Shaping a Minibinder to Fit Gluconokinase

An arginine sits between a hydrophobic patch and a group of charged side chains on gluconokinase from Gammaproteobacteria, the target of this 80-residue minibinder. All structures and binding outcomes described here are computed predictions, not measurements.

Target sequence: MTAKQNNAPVWFLFGLSGAGKSYVGDVMSQATGWPVYHADVDITAEMKLALAEARPFTDTMRDAYFAQLLEHIRHRQQTDQPLIVTQGAYKQKHRDFLRQHLPQLTFIWVDAPIELIMQRLKQRGQGIRAASAAALFKDFEPPRDGSFRLVNDGDKSWILEQSQRVIGSLL

Starting binder: SKQEIEDLLEQLASKEISYEEFESRMNAIVNAGEVSREELEELLEIAKNEFIEYAIQSDDEEIKRGMTGAIALYQKHLAQ

The two are predicted to dock like this:
């Protein structure tokens, strides 16, 4: 059955590793009661095999990941409540693909000062994650249109305030 | 030690050393018995999580190749 009348909102939180996408998604979910889907590790079967065999992911595999993500989002959408989704989605082309296929999609850029991101990753005792974040910074394509920006540089109360502002804009 | 291998992997990811240098120094640490099997398993899980982030988001082929190679190297030692 086609889901062409799938009008349930999708709130898609994207941004750099270490910016706090999953945390913000959990805070929003807790405040609203709306479901959250943390998609970063939900990779395709082909990607799981490649990882087990230490083979690099191809561009075709990456495109397939976002096609699978779209299907998973459509499957999780419910008529009367928004779905919160978290995923890095660094490339504009992948965000554009999702927007083209999800008419009620709102992108929320979860951002933080790069110095704070690096500090957070270093404090977790995962030095490779800190170096990875620095390398990935160059590949992140900031949004040029239409995204709400949520700056995760404060406490939970600040995150809730920013979240409520986004929620108020959309309702 | 686990810390020495983590430091090497950080250097590889920041491009301070080549993959060949990482491989040589990591092999020496493992062959000297300076890291346990349990510690290698932990390192493998960390590297897999980092690779997922790189593989989905990054176009830096040198770092992706290095990360893939590190995973293969950990798996090789764990298979013994």
């Amino acid at each position: 059955m086609t889901a062409k009348q799938n009008n349930a909102p999708v709130w898609f939180l994207f941004g750099l590793s270490g910016a706090g996408k999953s945390y913000v998604g959990d805070v929003m979910s807790q405040a609203t009661g709306w479901p959250v889907y943390h998609a970063d590790v939900d990779i395709t079967a082909e990607m799981k095999l490649a990882l087990a065999e230490a083979r690099p992911f191809t561009d075709t595999m990456r495109d397939a990941y976002f096609a699978q993500l779209l299907e998973h989002i459509r499957h999780r959408q419910q008529t009367d409540q928004p779905l919160i989704v978290t995923q890095g989605a660094y490339k504009q082309k992948h965000r554009d693909f999702l927007r083209q296929h999800l008419p009620q999609l709102t992108f929320i850029w979860v951002d933080a000062p790069i110095e704070l991101i690096m500090q957070r990753l270093k404090q977790r005792g995962q030095g490779i994650r800190a170096a990875s974040a620095a390398a990935l910074f160059k590949d992140f394509e900031p949004p040029r249109d239409g995204s709400f920006r949520l700056v995760n540089d404060g406490d939970k109360s600040w995150i809730l305030e920013q979240s409520q502002r986004v929620i108020g804009s959309l309702l | 030690s686990k810390q020495e291998i983590e430091d090497l992997l950080e250097q590889l990811a920041s491009k301070e050393i080549s993959y060949e240098e990482f491989e040589s120094r990591m092999n020496a640490i493992v062959n000297a018995g300076e890291v346990s099997r349990e510690e290698l398993e932990e390192l493998l899980e960390i590297a897999k999580n980092e690779f997922i982030e790189y593989a989905i988001q990054s176009d830096d082929e040198e770092i992706k190749r290095g990360m893939t190679g590190a995973i293969a190297l950990y798996q090789k030692h764990l298979a013994q």

That arginine, Arg62, forms a salt bridge with the loop after the binder's third helix. The helix itself lies against target Leu51, Phe57, Tyr90 and Leu136, while the first helix meets target Ile128 and the fourth meets target Ala54. Each trial mutates the parent sequence, meaning the best binder so far.

The first trial combines I56Q, S58H and T68L, and ranks level with the parent sequence. Binder Gln56 trades packing against target Tyr65 and Phe66 for contact with Phe57 and hydrogen bonds to Gln87 and the Asp40 backbone. Binder His58 adds contact with target Tyr90 and Leu136, and binder Leu68 reaches target Pro56. Gains and losses may cancel, and none of the mutations is kept.

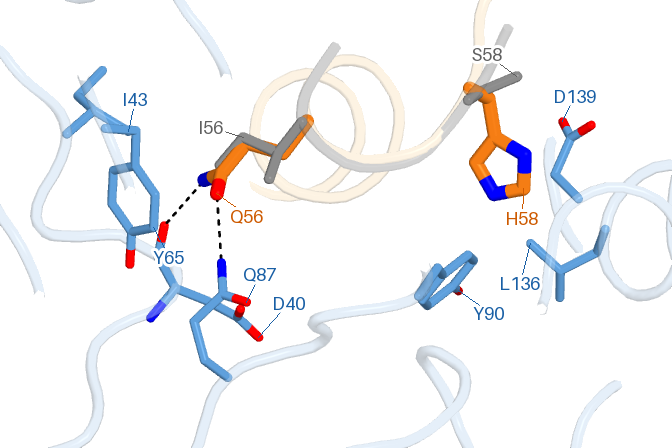
I56Q and S58H near target Tyr65, Gln87, Tyr90 and Asp139, with old side chains gray, new ones orange and target residues blue. In every panel, a dashed line is a polar contact in that particular model; a bond that most other predictions lack is treated as absent in the text.

D59Q, in the binder's loop, ranks lower. The original aspartate forms salt bridges with target Arg62 and Lys91, whereas glutamine offers only hydrogen bonds, to Arg62 and the target's own Asp59. Losing the charge pairing is the likely cost, so the aspartate stays.

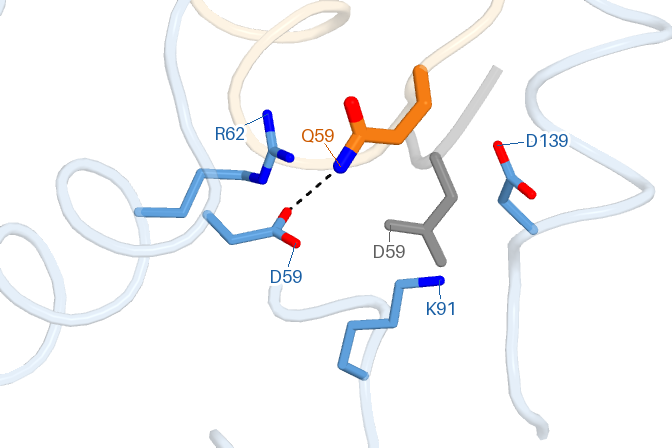
D59Q beside target Asp59, Arg62, Lys91 and Asp139.

I46F, in the third helix, is predicted to be harmless but no help. Phenylalanine reaches target Ile128, where isoleucine has no lasting contact. An added contact evidently need not improve a design, and the mutation is left out.

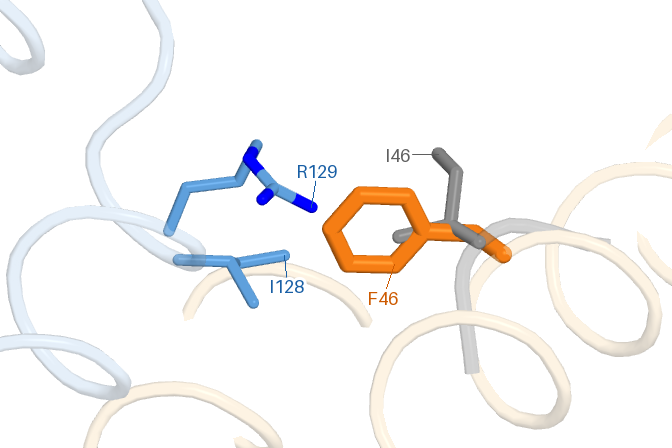
I46F near target Ile128 and Arg129.

D59K scores below the parent sequence. The binder cannot be placed reliably, so its new contacts are unknown. Lysine would plausibly be repelled by target Arg62 and Lys91, and both rejected replacements suggest that negative charge is useful here.

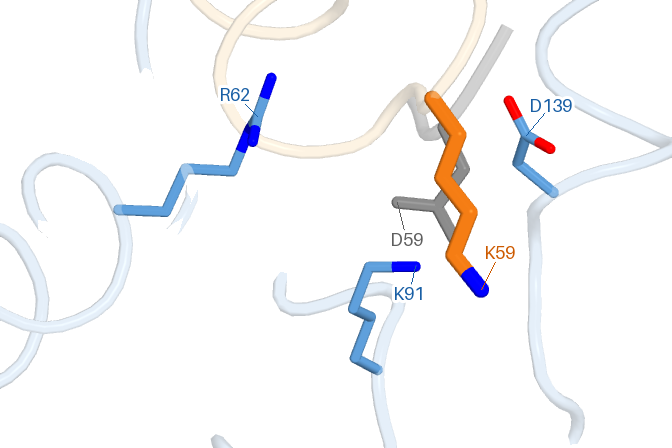
D59K with target Arg62, Lys91 and Asp139.

Together, L9P, F51E and M67E are predicted to destabilize the complex. Binder position 9 loses target Ile128, position 51 loses target Leu51 and Phe57, and position 67 leaves Ile128 to graze target Gly127 as the binder shifts. Proline tends to break helices and glutamate suits hydrophobic surfaces poorly, so any of the three could be responsible. All are discarded.

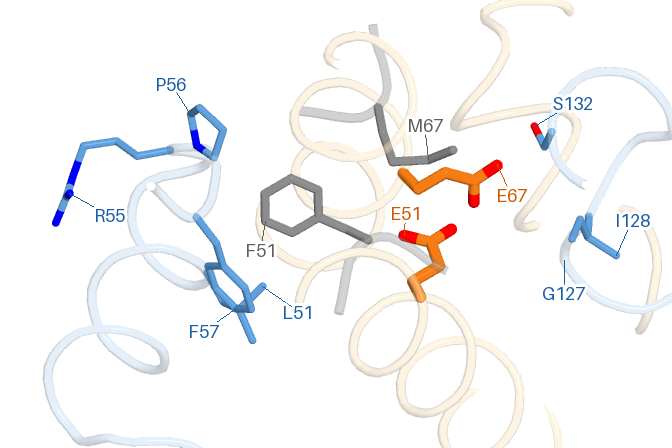
F51E and M67E with target Leu51, Phe57, Gly127 and Ile128.

A13I, in the first helix, ranks far higher. Alanine scarcely reaches target Ile128 and Ala131, while isoleucine rests against Ala131. Elsewhere, binder Glu6 and Ile46 settle onto target Ile128 and binder Asp60 pairs with target Lys138, although binder Tyr54 loses its hydrogen bond to target Ser132. The larger hydrophobic side chain probably fills a gap and seats the helix better. A13I enters the parent sequence.

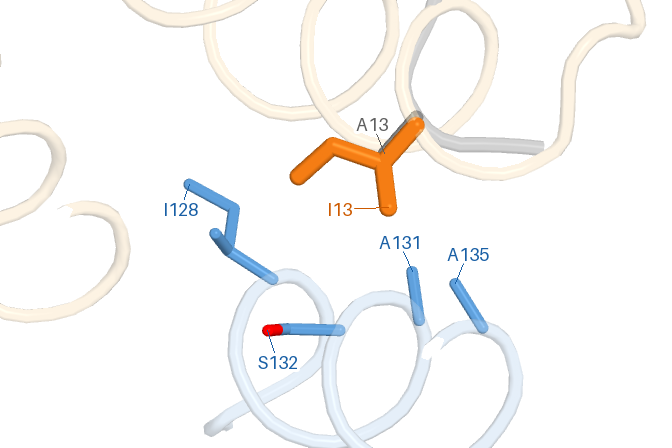
A13I facing target Ile128, Ala131, Ser132 and Ala135.

With E6V, the ranking hardly moves. Valine lies against target Ile128 just as glutamate does, suggesting that this first-helix contact does not depend on charge. The binder retains Glu6.

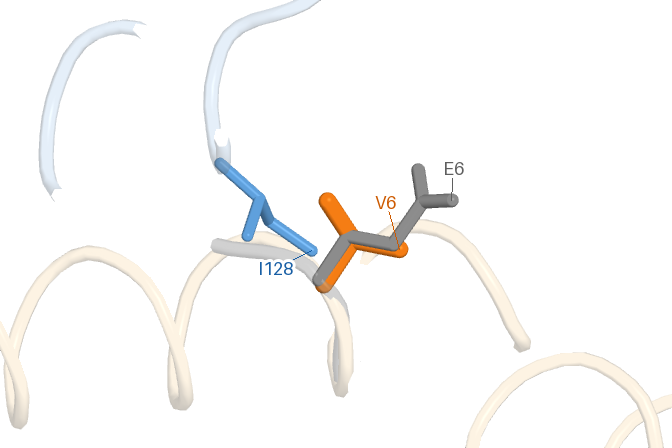
E6V beside target Ile128.

The combination of E6H, A72R and Q75S ranks far worse. Binder His6 meets target Gly125 and Gln126 in place of Ile128. In the binder's fourth helix, Arg72 leans on target Ala54, and Ser75 loses the glutamine's hydrogen bond to the backbone of target Ala52. The damage cannot be assigned to one mutation, and the set is dropped.

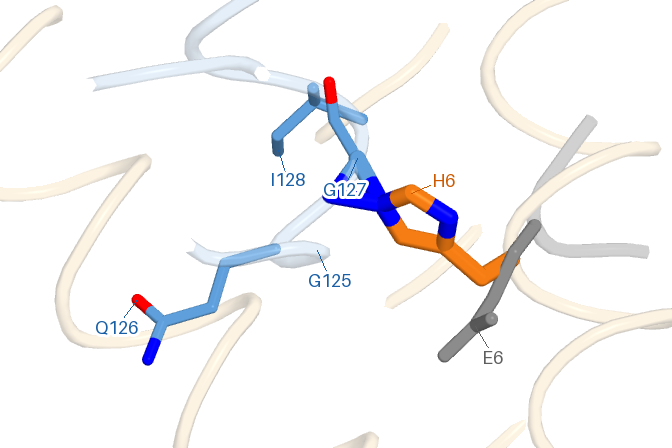
E6H near target Gly125, Gln126, Gly127 and Ile128.

S58R is predicted to be harmful. The loop serine hydrogen-bonds to target Asp139, while arginine makes a salt bridge there and bonds to the backbone of target Ala135 and Leu136. These look like gains, but binder Glu6 and Leu9 both lose target Ile128. Accommodating the long side chain may displace the first helix, and serine is retained.

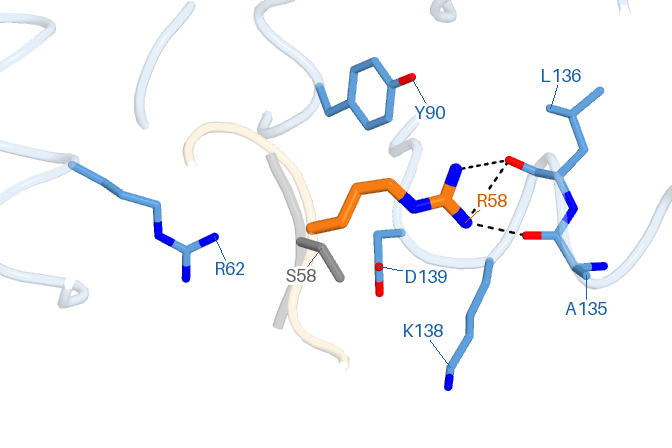
S58R among target Arg62, Tyr90, Ala135, Leu136 and Asp139.

I56Y scores far below the parent sequence. Isoleucine, on the third helix, nestles among target Phe57, Tyr65 and Phe66. Tyrosine loses Phe66 and touches target Met47 and Arg62, while other binder contacts with target Leu51 and Ile128 disappear. The ring is probably too bulky for this pocket, so isoleucine stays.

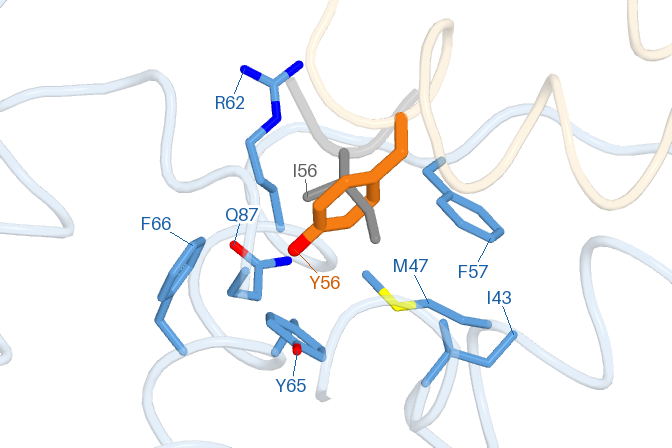
I56Y among target Met47, Phe57, Arg62, Tyr65 and Phe66.

Y54F, also on the third helix, ranks higher. In the parent sequence, the tyrosine contacts target Ala135 and Leu136, but its hydroxyl has no hydrogen bond to the target. Phenylalanine preserves both contacts and adds target Ser132. Removing an unpaired polar group may make the ring easier to bury, and Y54F is carried forward.

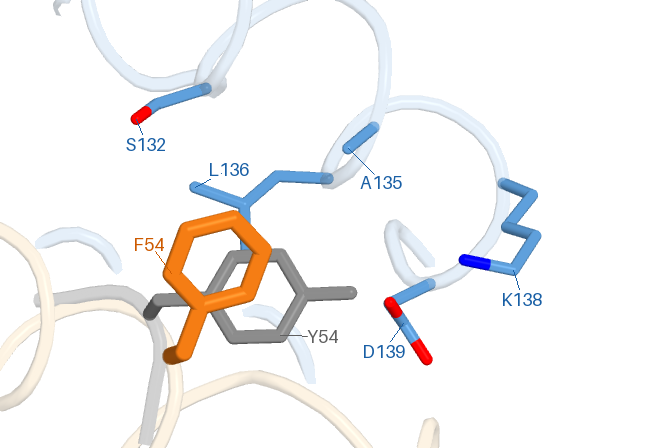
Y54F beside target Ser132, Ala135 and Leu136.

Q75N leaves the ranking essentially unchanged. The shorter asparagine gives up the hydrogen bond to the backbone of target Ala52 and only brushes that residue. The bond thus appears dispensable, and its loss alone is unlikely to explain the earlier trial containing Q75S. Glutamine remains.

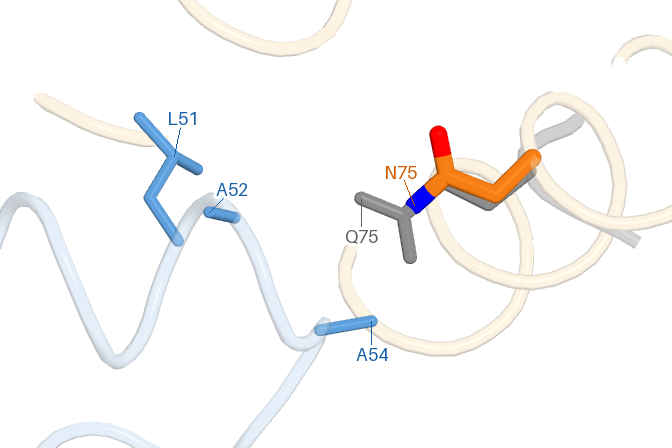
Q75N near target Leu51, Ala52 and Ala54.

As a group, E10A, F51Y and A55G are predicted to be helpful. Binder Ala10 contacts target Ile128, where glutamate meets Gly127. Binder Tyr51 keeps the ring contacts with target Leu51 and Phe57, adds Pro56 and hydrogen-bonds to the Phe57 backbone. Binder Gly55 surrenders most of alanine's contact with Phe57, perhaps letting its neighbors approach more closely. No mutation can be credited separately, and all three join the parent sequence.

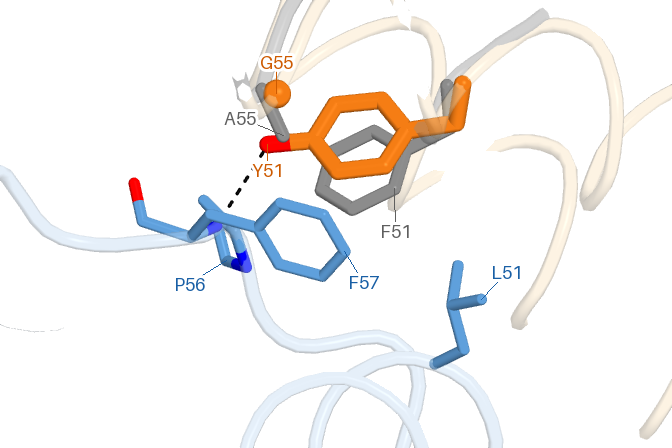
F51Y and A55G with target Leu51, Pro56 and Phe57.

A trial of E50H, Q57M and I71K ranks far lower. Binder His50 lacks the glutamate's salt bridge to target Arg129. Binder Met57 still lies against target Gly88 and Tyr90 but loses the hydrogen bonds to Gln87, Arg62 and the Tyr90 backbone. Binder Lys71 meets target Leu51 instead of Ala54. The lost polar interactions are a plausible cause, though the effects cannot be separated, and the set is rejected.

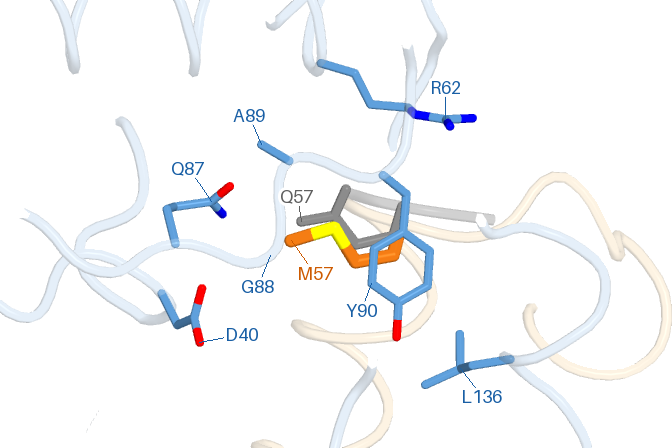
Q57M among target Arg62, Gln87, Gly88 and Tyr90.

G55Y is predicted to destabilize the complex greatly. Glycine only skims target Phe57 and Arg62, while tyrosine presses against both, along with Met47 and Thr58. Meanwhile, binder Ala10, Lys48 and Tyr51 lose target Ile128, Leu51 and Pro56, respectively. The ring probably acts as a wedge where there is room for only a small residue, so glycine is kept.

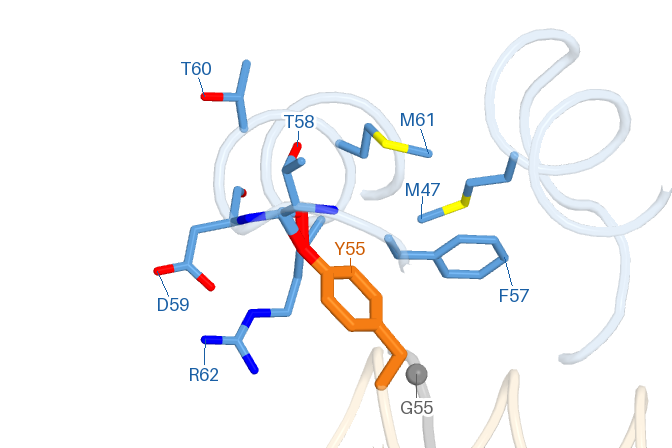
G55Y near target Met47, Phe57, Thr58 and Arg62.

I71L scores about the same as the parent sequence. Isoleucine rests on target Ala54, whereas leucine makes only glancing contact with Ala54 and Leu51. This fourth-helix position seems tolerant of a change in hydrophobic shape, and the mutation is not adopted.

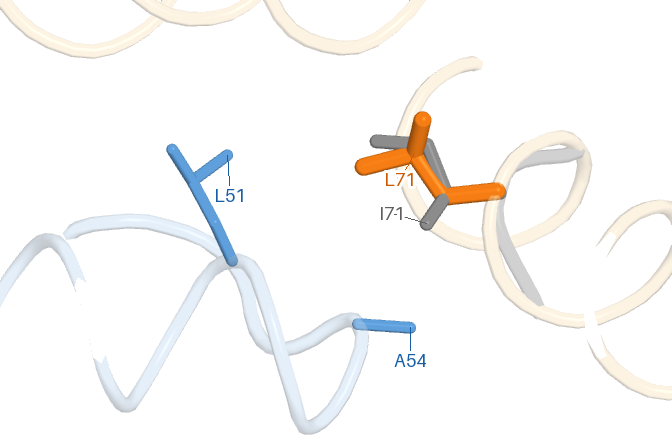
I71L beside target Leu51 and Ala54.

The best design overall carries E10A, A13I, F51Y, Y54F and A55G. It ranks far above the starting binder, and its interface is predicted with confidence.

Final binder: SKQEIEDLLAQLISKEISYEEFESRMNAIVNAGEVSREELEELLEIAKNEYIEFGIQSDDEEIKRGMTGAIALYQKHLAQ

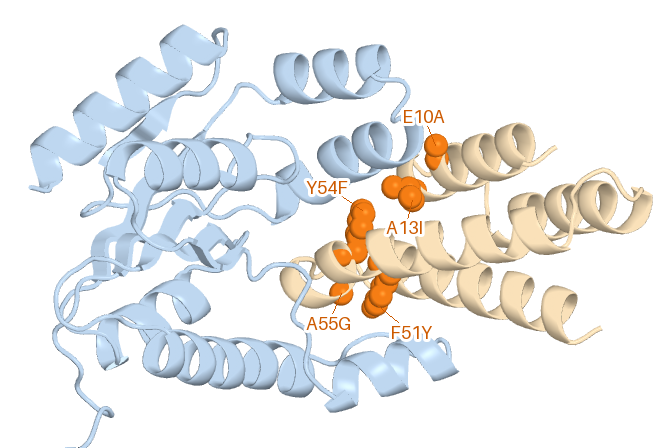
The final complex, with the target pale blue, the binder pale orange and side chains that differ from the start as orange spheres.

Against this target, the predictions favor a binder whose third helix carries the interface, supported by hydrophobic contacts from the first. The clearest individual gains come from binder Ile13 against target Ala131 and binder Phe54 against target Ala135 and Leu136. Binder Ile56 suits the target's aromatic pocket, while binder Ala10, Tyr51 and Gly55 are favored as a set.

Among polar contacts, the predictions favor binder Asp59 beside target Arg62 and Lys91, with Ser58 preferred to arginine. Grouped mutations give weaker support for keeping binder Glu50 near target Arg129 and binder Gln57 near target Gln87. Binder positions 6, 46, 71 and 75 tolerate the single replacements tried. The changes to avoid are tyrosine at binder position 55 or 56, loss of the negative charge at 59 and, less certainly, proline or acidic residues in place of the hydrophobic contacts at 9, 51 and 67.